Student: How does a small protein grip a site that combines an exposed strand edge, greasy side chains and scattered charges? The target is a NadR/Ttd14 AAA domain-containing protein from Capnocytophaga, and the binder is a 64-residue minibinder.

Target sequence: MEKTLAQRESDLKRIVFIGPECTGKTTLSRILAERYQTVWVEEYMRTYLQHKWDTQHLTCTPDDLLPIARGQIALENKRIEQANKVLFCDTCLLELMIYSYLYYGYCDPLIEHAALAHHYDAIFLTYIDVPWQADDLRDKPYERESVFTFFQKQLDDRV

Starting binder: QPKKKRKRVLAELTVYSDEGEIEKRIRVIVVWAPKITEKEVRKLLKESSNFEDFLDNLLKRLER

Modelled complex:
């Protein structure tokens, strides 16, 4: 495993939320960190890609994923030193691996190796199921369901 | 050594707005909890009133 992708050793508990975008991972991570008087790990990919868009007007490419993975683990390693008994993580490299397969059809072996080697005391897969309201111009909820099913399949096959 | 098999336990969390209406439902699946069996997770789910209660019970169990 590449050193910049290695988790810092800790006796603290690591709880991680993974899942499709807009499924409540960030809300859960933040609220639970407040509840347990500890800290949480933000999703670095959002910060990285927002900066890339703001400065270059470019979107994500496969070459961005390894820098994102390194930044995500650096942030997790910083937060575990600040945590009190438990750390809540908004994503991990398993999600980045699944993202890579979903949008690019492959994943960098460095990312996949680290994603499968990392330790978490519990991994939760999330999905938001909002109450249905009929609307002729509304986005179709089945797209979120198919992404969720892809997450489930990747986790079944690889983890 | 055989491939490690993971058991999933489904849980559902309902989040309410400040006005008391259902804002969203979050489906939560335990993908990996290596120090606790599926039977124990299912027991904790049955004993818990909501996801926060479940997480309290899970964290206490993981401390042992």
């Amino acid at each position: 495993m590449e050193k910049t992708l290695a988790q810092r050793e800790s006796d603290l508990k690591r709880i991680v939320f993974i899942g499709p975008e807009c499924t409540g991972k960030t809300t859960l991570s933040r609220i639970l960190a407040e509840r347990y008087q500890t800290v949480w790990v933000e999703e670095y990919m959002r910060t990285y890609l927002q900066h890339k868009w703001d400065t270059q007007h470019l979107t994500c490419t496969p070459d961005d994923l390894l820098p994102i993975a390194r930044g995500q683990i650096a942030l997790e390693n910083k937060r575990i030193e600040q945590a009190n008994k438990v750390l809540f993580c908004d994503t991990c490299l398993l999600e980045l691996m699944i993202y890579s397969y979903l949008y690019y059809g492959y994943c960098d072996p460095l990312i996949e190796h680290a994603a499968l080697a990392h330790h978490y005391d519990a991994i939760f897969l999330t999905y938001i199921d909002v109450p249905w309201q009929a609307d002729d111009l509304r986005d179709k909820p089945y797209e979120r369901e198919s992404v969720f099913t892809f997450f489930q399949k990747q986790l079944d096959d690889r983890v | 050594q055989p491939k490690k098999k993971r058991k999933r336990v489904l849980a559902e969390l309902t989040v309410y707005s400040d006005e008391g209406e259902i804002e969203k439902r979050i489906r939560v699946i335990v993908v990996w909890a290596p120090k606790i069996t599926e039977k124990e997770v299912r027991k904790l789910l049955k004993e818990s009133s909501n996801f926060e209660d479940f997480l309290d019970n899970l964290l206490k169990r993981l401390e042992r």

Tutor: It must replace the water on those backbone groups and cover the grease without stranding a charge. Here the binder's second strand pairs with the target's, and its second helix lies alongside. All structures and binding effects we discuss are computed, not measured. Each round mutates the template, the best binder so far.

Student: Round 1 makes V31Y, E52G and E63N. V31 rests on target I123 and L155, E52 on target R35, and E63 grazes target K13. Would you expect these to help engagement?

Tutor: Yes, they are predicted to help, and all three enter the template. Y31 keeps its backbone pairing and adds a hydrogen bond to target D156. N63 settles against K13, while G52 nearly lets go of R35. The new bond may matter, but the credit is shared.

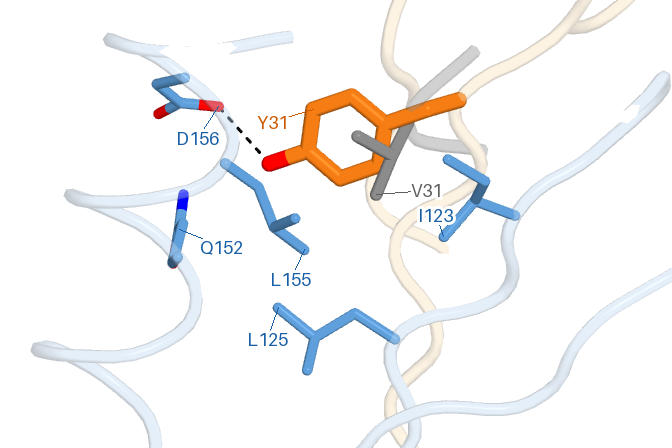
V31Y near target I123, L155 and D156, with the old side chain gray, the new one orange and target residues blue. Throughout, dashed lines are the polar contacts of just the one model drawn; the description keeps to bonds found in a majority of the models.

Student: Round 2 tries I29Y, F54L and D56E. I29 touches target L125, F148 and Q152, F54 touches target F124, and D56 bonds to target R35 and Y36. What would you expect?

Tutor: Expect much weaker binding, likely. Y29 loses Q152, L54 leaves F124, and E56 drops a hydrogen bond to Y36. Any of these could contribute.

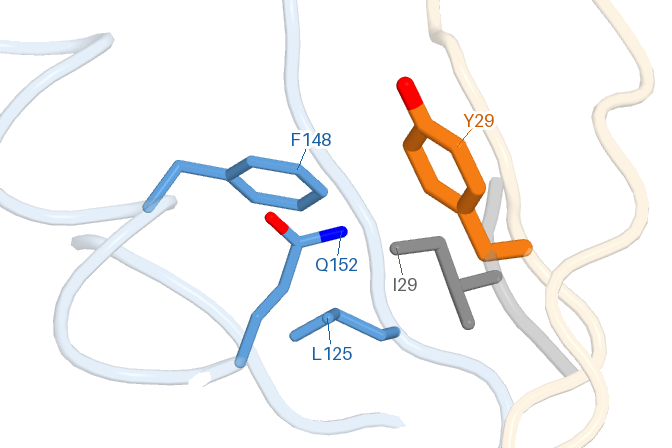
I29Y beside target L125, F148 and Q152.

Student: In round 3, does F51K sacrifice binding strength? F51 sits against target F17, L28 and F124.

Tutor: Yes, the predicted loss is large. K51 finds no lasting contact, probably because a charged amine is poorly suited to that hydrocarbon patch.

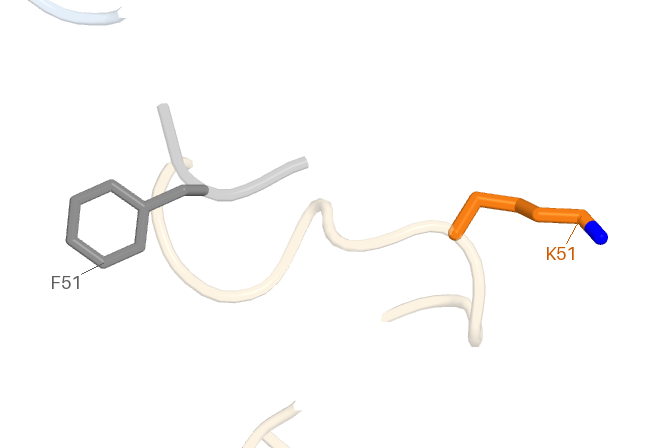
F51K, with the old binder laid onto the new pose and no target residue close enough to draw.

Student: Round 4 is V28F, where the strand's valine only brushes target F124, L125 and T126. Would you expect it to help?

Tutor: Yes, it should help greatly, and it joins the template. F28 lies against F124 and T126, apparently filling space that valine is too short to reach.

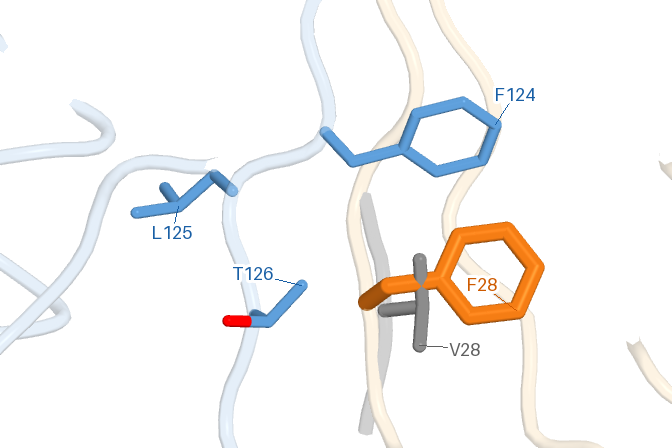
V28F beside target F124, L125 and T126.

Student: What would you expect from Y31M, F51W and F54L in round 5? Y31 holds target I123, L155 and D156. Both phenylalanines touch target F124, with F51 also reaching target F17, L28 and L32.

Tutor: Expect far weaker binding, likely. The pose shifts, M31 trades its partners for F124, and W51 loses L32. All three remain hydrophobic, so greasiness alone seems insufficient.

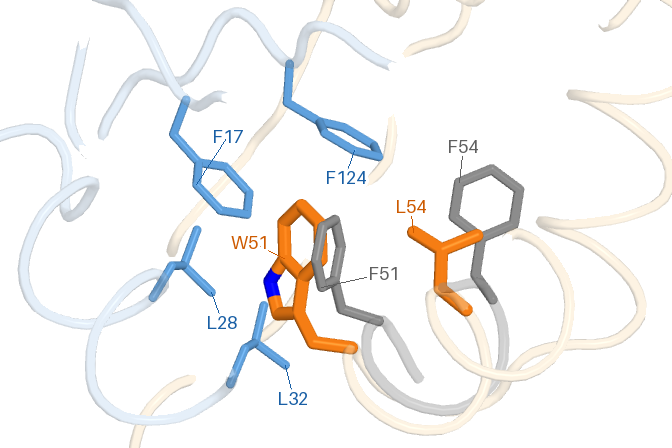
F51W and F54L near target F17, L28, L32 and F124.

Student: Round 6 combines Y16W, D53S and L55E. Y16 grazes target I31, D53 forms a salt bridge with target R35, and L55 nestles among target L32, Y36, F88 and F124. Is strength sacrificed?

Tutor: Yes, heavily in the prediction, and no reliable placement emerges. Burying glutamate among those nonpolar groups is a plausible cause, though it isn't tried alone.

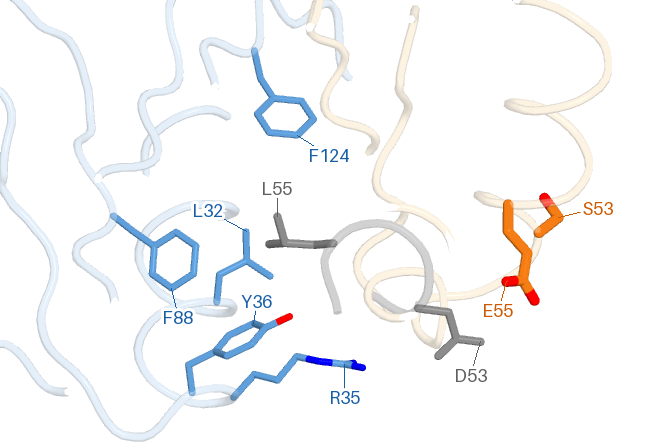
L55E and D53S laid onto the earlier pose, near target L32, R35, Y36, F88 and F124.

Student: Would you expect round 7's D53Y, replacing that salt-bridge partner of target R35, to help?

Tutor: No, predicted engagement seems unaffected, so the template stays. Y53 hardly reaches R35, suggesting that this bridge is dispensable.

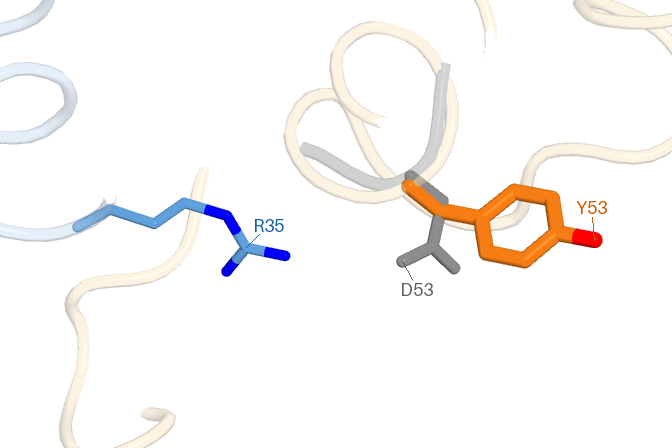
D53Y beside target R35.

Student: Round 8 brings S17I, R25A and L59N. S17 has no stable partner, R25 pairs through its backbone with target D129, and L59 touches target I15, Y36 and V86. What would you expect?

Tutor: Expect much weaker binding, likely, with no trustworthy pose. Asparagine's polar amide may be unwelcome in leucine's greasy seat, but the other changes could also matter.

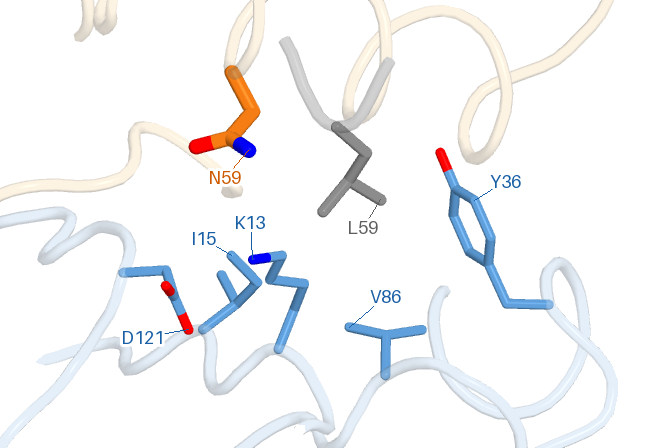
L59N laid onto the earlier pose, near target I15, Y36 and V86.

Student: Does Y31F sacrifice strength in round 9? Y31 pairs with target I123, leans on target L155 and hydrogen-bonds to target D156.

Tutor: Yes, predicted strength falls sharply. F31 keeps I123 and L155 and even reaches target V159, but loses the bond to D156. Only a hydroxyl is removed, so that bond looks important.

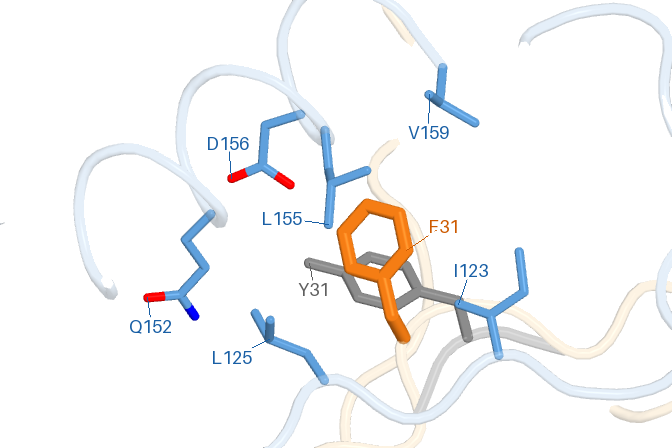
Y31F near target I123, L155, D156 and V159.

Student: Round 10 makes R6K, R25I and L59D. R6 touches target V159, R25 pairs with target D129, and L59 covers target I15, Y36 and V86. Would you expect these to help?

Tutor: No, they should hinder engagement severely, and the model cannot place the binder with confidence. A polar residue at binder position 59 is again suspect, although position 25 also changes both times.

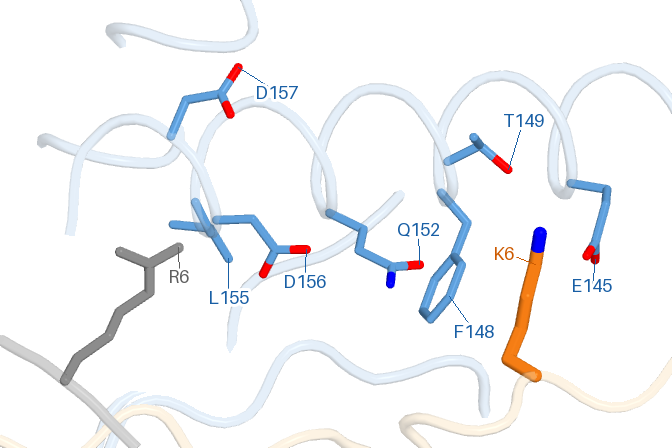
R6K laid onto the earlier pose, near target Q152, L155 and D156.

Student: What would you expect from R27E in round 11? R27 both pairs with and rests on target Y127.

Tutor: Expect far weaker binding, likely. The backbone pairing survives, but E27 no longer rests on Y127 and sits near target D129, where like charges probably repel.

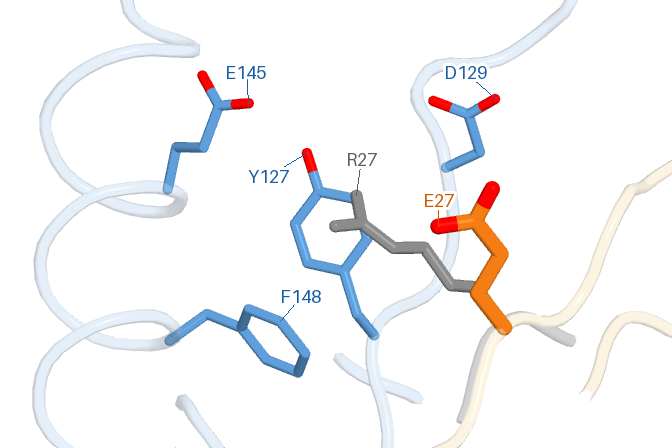
R27E near target Y127, D129 and E145.

Student: Round 12 has K24H, R25Y and F51A. K24 skims target V130, R25 pairs with target D129, and F51 fills the patch around target F17 and F124. Is strength sacrificed?

Tutor: Yes, a large drop is predicted. Y25 swaps D129 for target W132, while H24 and A51 hold nothing steadily. Losing the ring at 51 fits round 3, though it isn't isolated here.

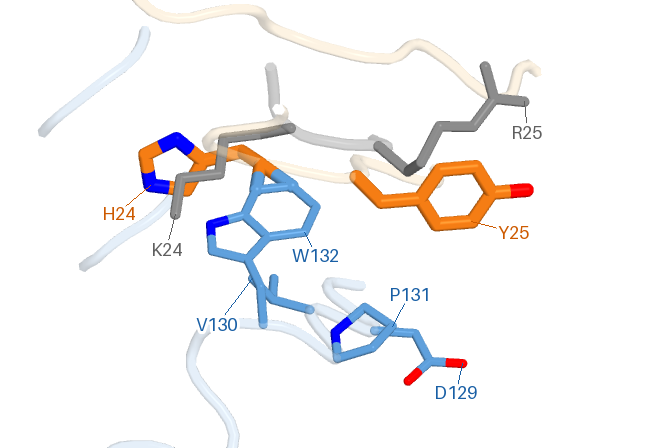
R25Y and K24H near target D129, V130 and W132.

Student: Round 13 tries R6L, V15L and D18E. R6 touches target V159, V15 grazes target L28, and D18 lies on target I31 near target E34. Would you expect these to help?

Tutor: Yes, they should help, and all three enter the template. L15 reaches L28 and target I128, while L6 and E18 keep their predecessors' neighbors. The longer leucine at 15 may explain the gain, but no variant separates it.

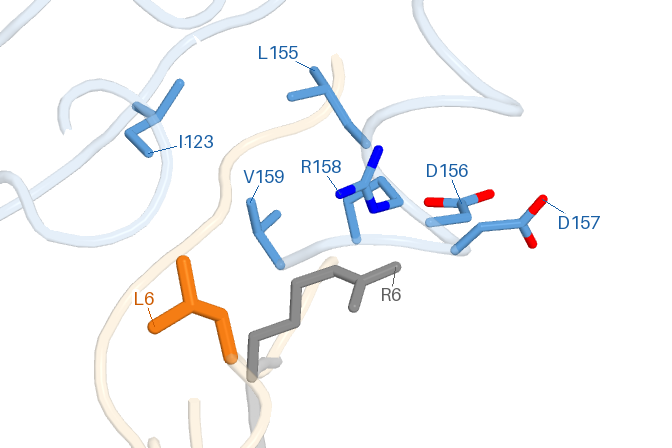
R6L near target L155, D156 and V159.

Student: What would you expect from K3D in round 14? K3, in a loop, hydrogen-bonds to the backbone of target L116.

Tutor: Expect roughly unchanged binding, so the template stands. D3 has no regular partner, which suggests that the bond adds little.

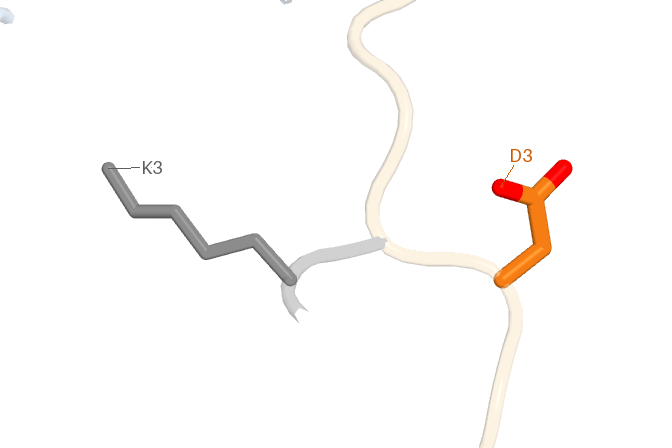
K3D, with the old binder laid onto the new pose and no target residue near enough to show.

Student: Do R25H, R27V and D53E sacrifice strength in round 15? R25 and R27 pair with target D129 and Y127, R27 now also forms a salt bridge with target E145, and D53 just brushes target R35.

Tutor: No, predicted strength is preserved, without a gain to carry forward. Both backbone pairings persist, E53 stays marginal, and the E145 bridge goes. Position 27 apparently tolerates losing its positive charge better than gaining a negative one.

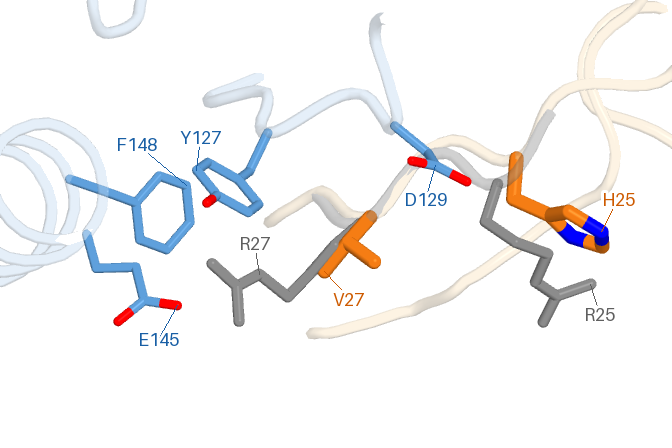
R27V and R25H near target Y127, D129 and E145.

Student: Round 16 combines K24F, R27V and L55M. K24 skims target I128, D129 and V130, R27 holds target Y127 and E145, and L55 sits among target L32, Y36, F88 and F124. Would you expect these to help?

Tutor: No, predicted engagement seems unaffected, and the template stays. F24 covers I128 and V130, V27 loses the bridge, and M55 adds target I15. Flexible, nonpolar methionine seems an acceptable substitute for leucine.

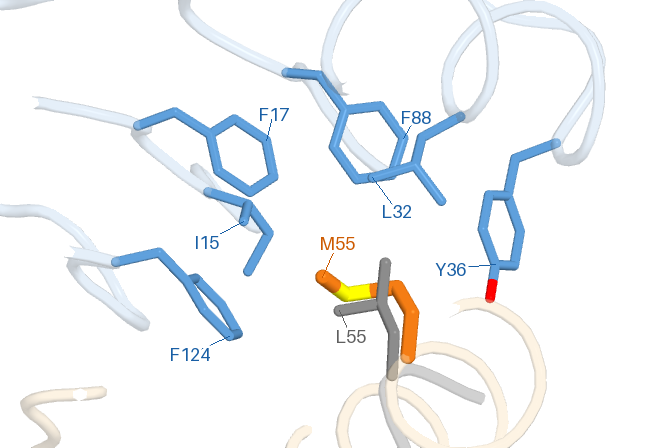
L55M among target I15, L32, Y36, F88 and F124.

Student: What would you expect from K3A, F28Y and L55M in round 17? K3 bonds to target L116, F28 lies on target F124 and T126, and L55 occupies the same pocket.

Tutor: Expect much weaker binding, likely. A3 lets go, M55 again adds target I15, and Y28 keeps the ring's partners, so these contacts don't explain it. Earlier tolerance at 3 and 55 points to the added hydroxyl, perhaps because it is costly to bury.

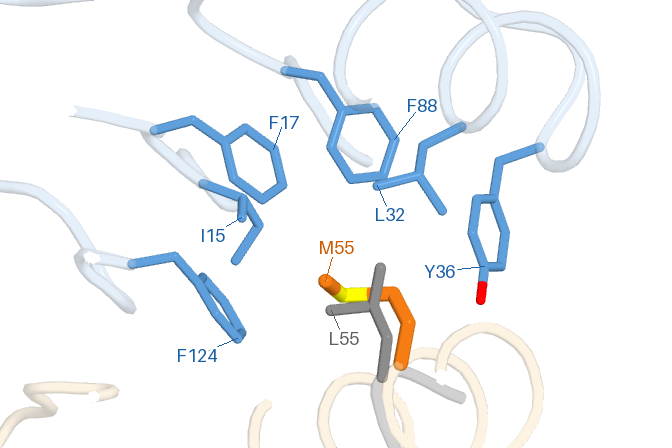
L55M near target I15, F17, L32, Y36, F88 and F124.

Student: Round 18 makes K3I, L6D and F28Y, where the old residues touch target L116, V159, and F124 with T126, respectively. Is strength sacrificed?

Tutor: Yes, the predicted loss is large, and the pose moves. I3 holds nothing, Y28 keeps its neighbors, and D6 approaches the like charge of target D156. Repulsion, the hydroxyl or both could be responsible.

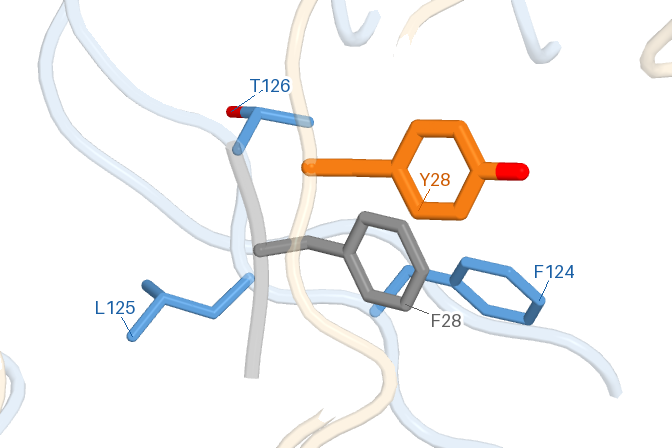
F28Y beside target F124, L125 and T126.

Student: Would you expect K24F alone to help in round 19? K24 lightly touches target I128, D129 and V130.

Tutor: No, predicted engagement seems unaffected, and it isn't adopted. F24 meets target T27 and I128, but extra contact here apparently buys little.

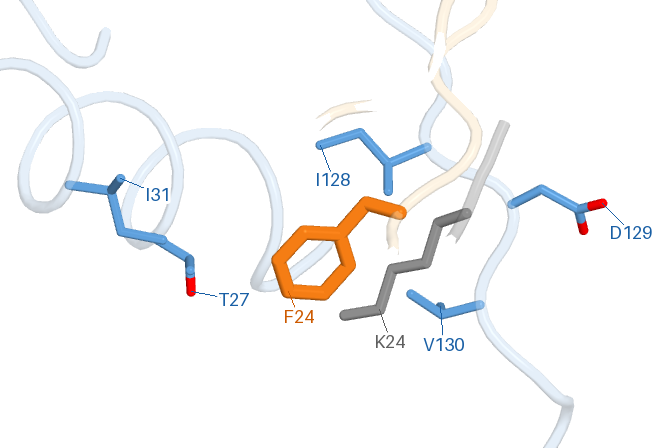
K24F near target T27, I128 and V130.

Student: Which design is best overall?

Tutor: The round 13 template, predicted to bind far better than the start, with a confidently modelled interface. It carries R6L, V15L, D18E, V28F, V31Y, E52G and E63N.

Final binder: QPKKKLKRVLAELTLYSEEGEIEKRIRFIVYWAPKITEKEVRKLLKESSNFGDFLDNLLKRLNR

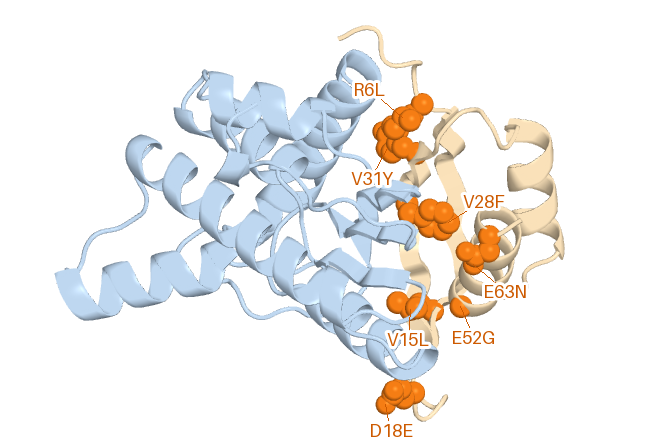
The final complex, with the target pale blue, the binder pale orange and side chains that differ from the start as orange spheres.

Student: So what does this target want from a binder?

Tutor: The predictions favor a strand whose backbone, at binder positions 25, 27, 29 and 31, pairs with target D129, Y127, L125 and I123. They favor phenylalanine at binder positions 28 and 51, both against target F124, and tyrosine at 31 to reach target D156. Combined mutations more tentatively support keeping binder I29, F54 and D56, leucine at 15 and 59, and leucine or methionine at 55. Binder positions 3, 24 and 53 look permissive. Avoid an acid at binder position 27, lysine at 51 and losing the hydroxyl at 31. Be wary, too, of an acid at 6, a hydroxyl at 28 and polar side chains at 55 or 59.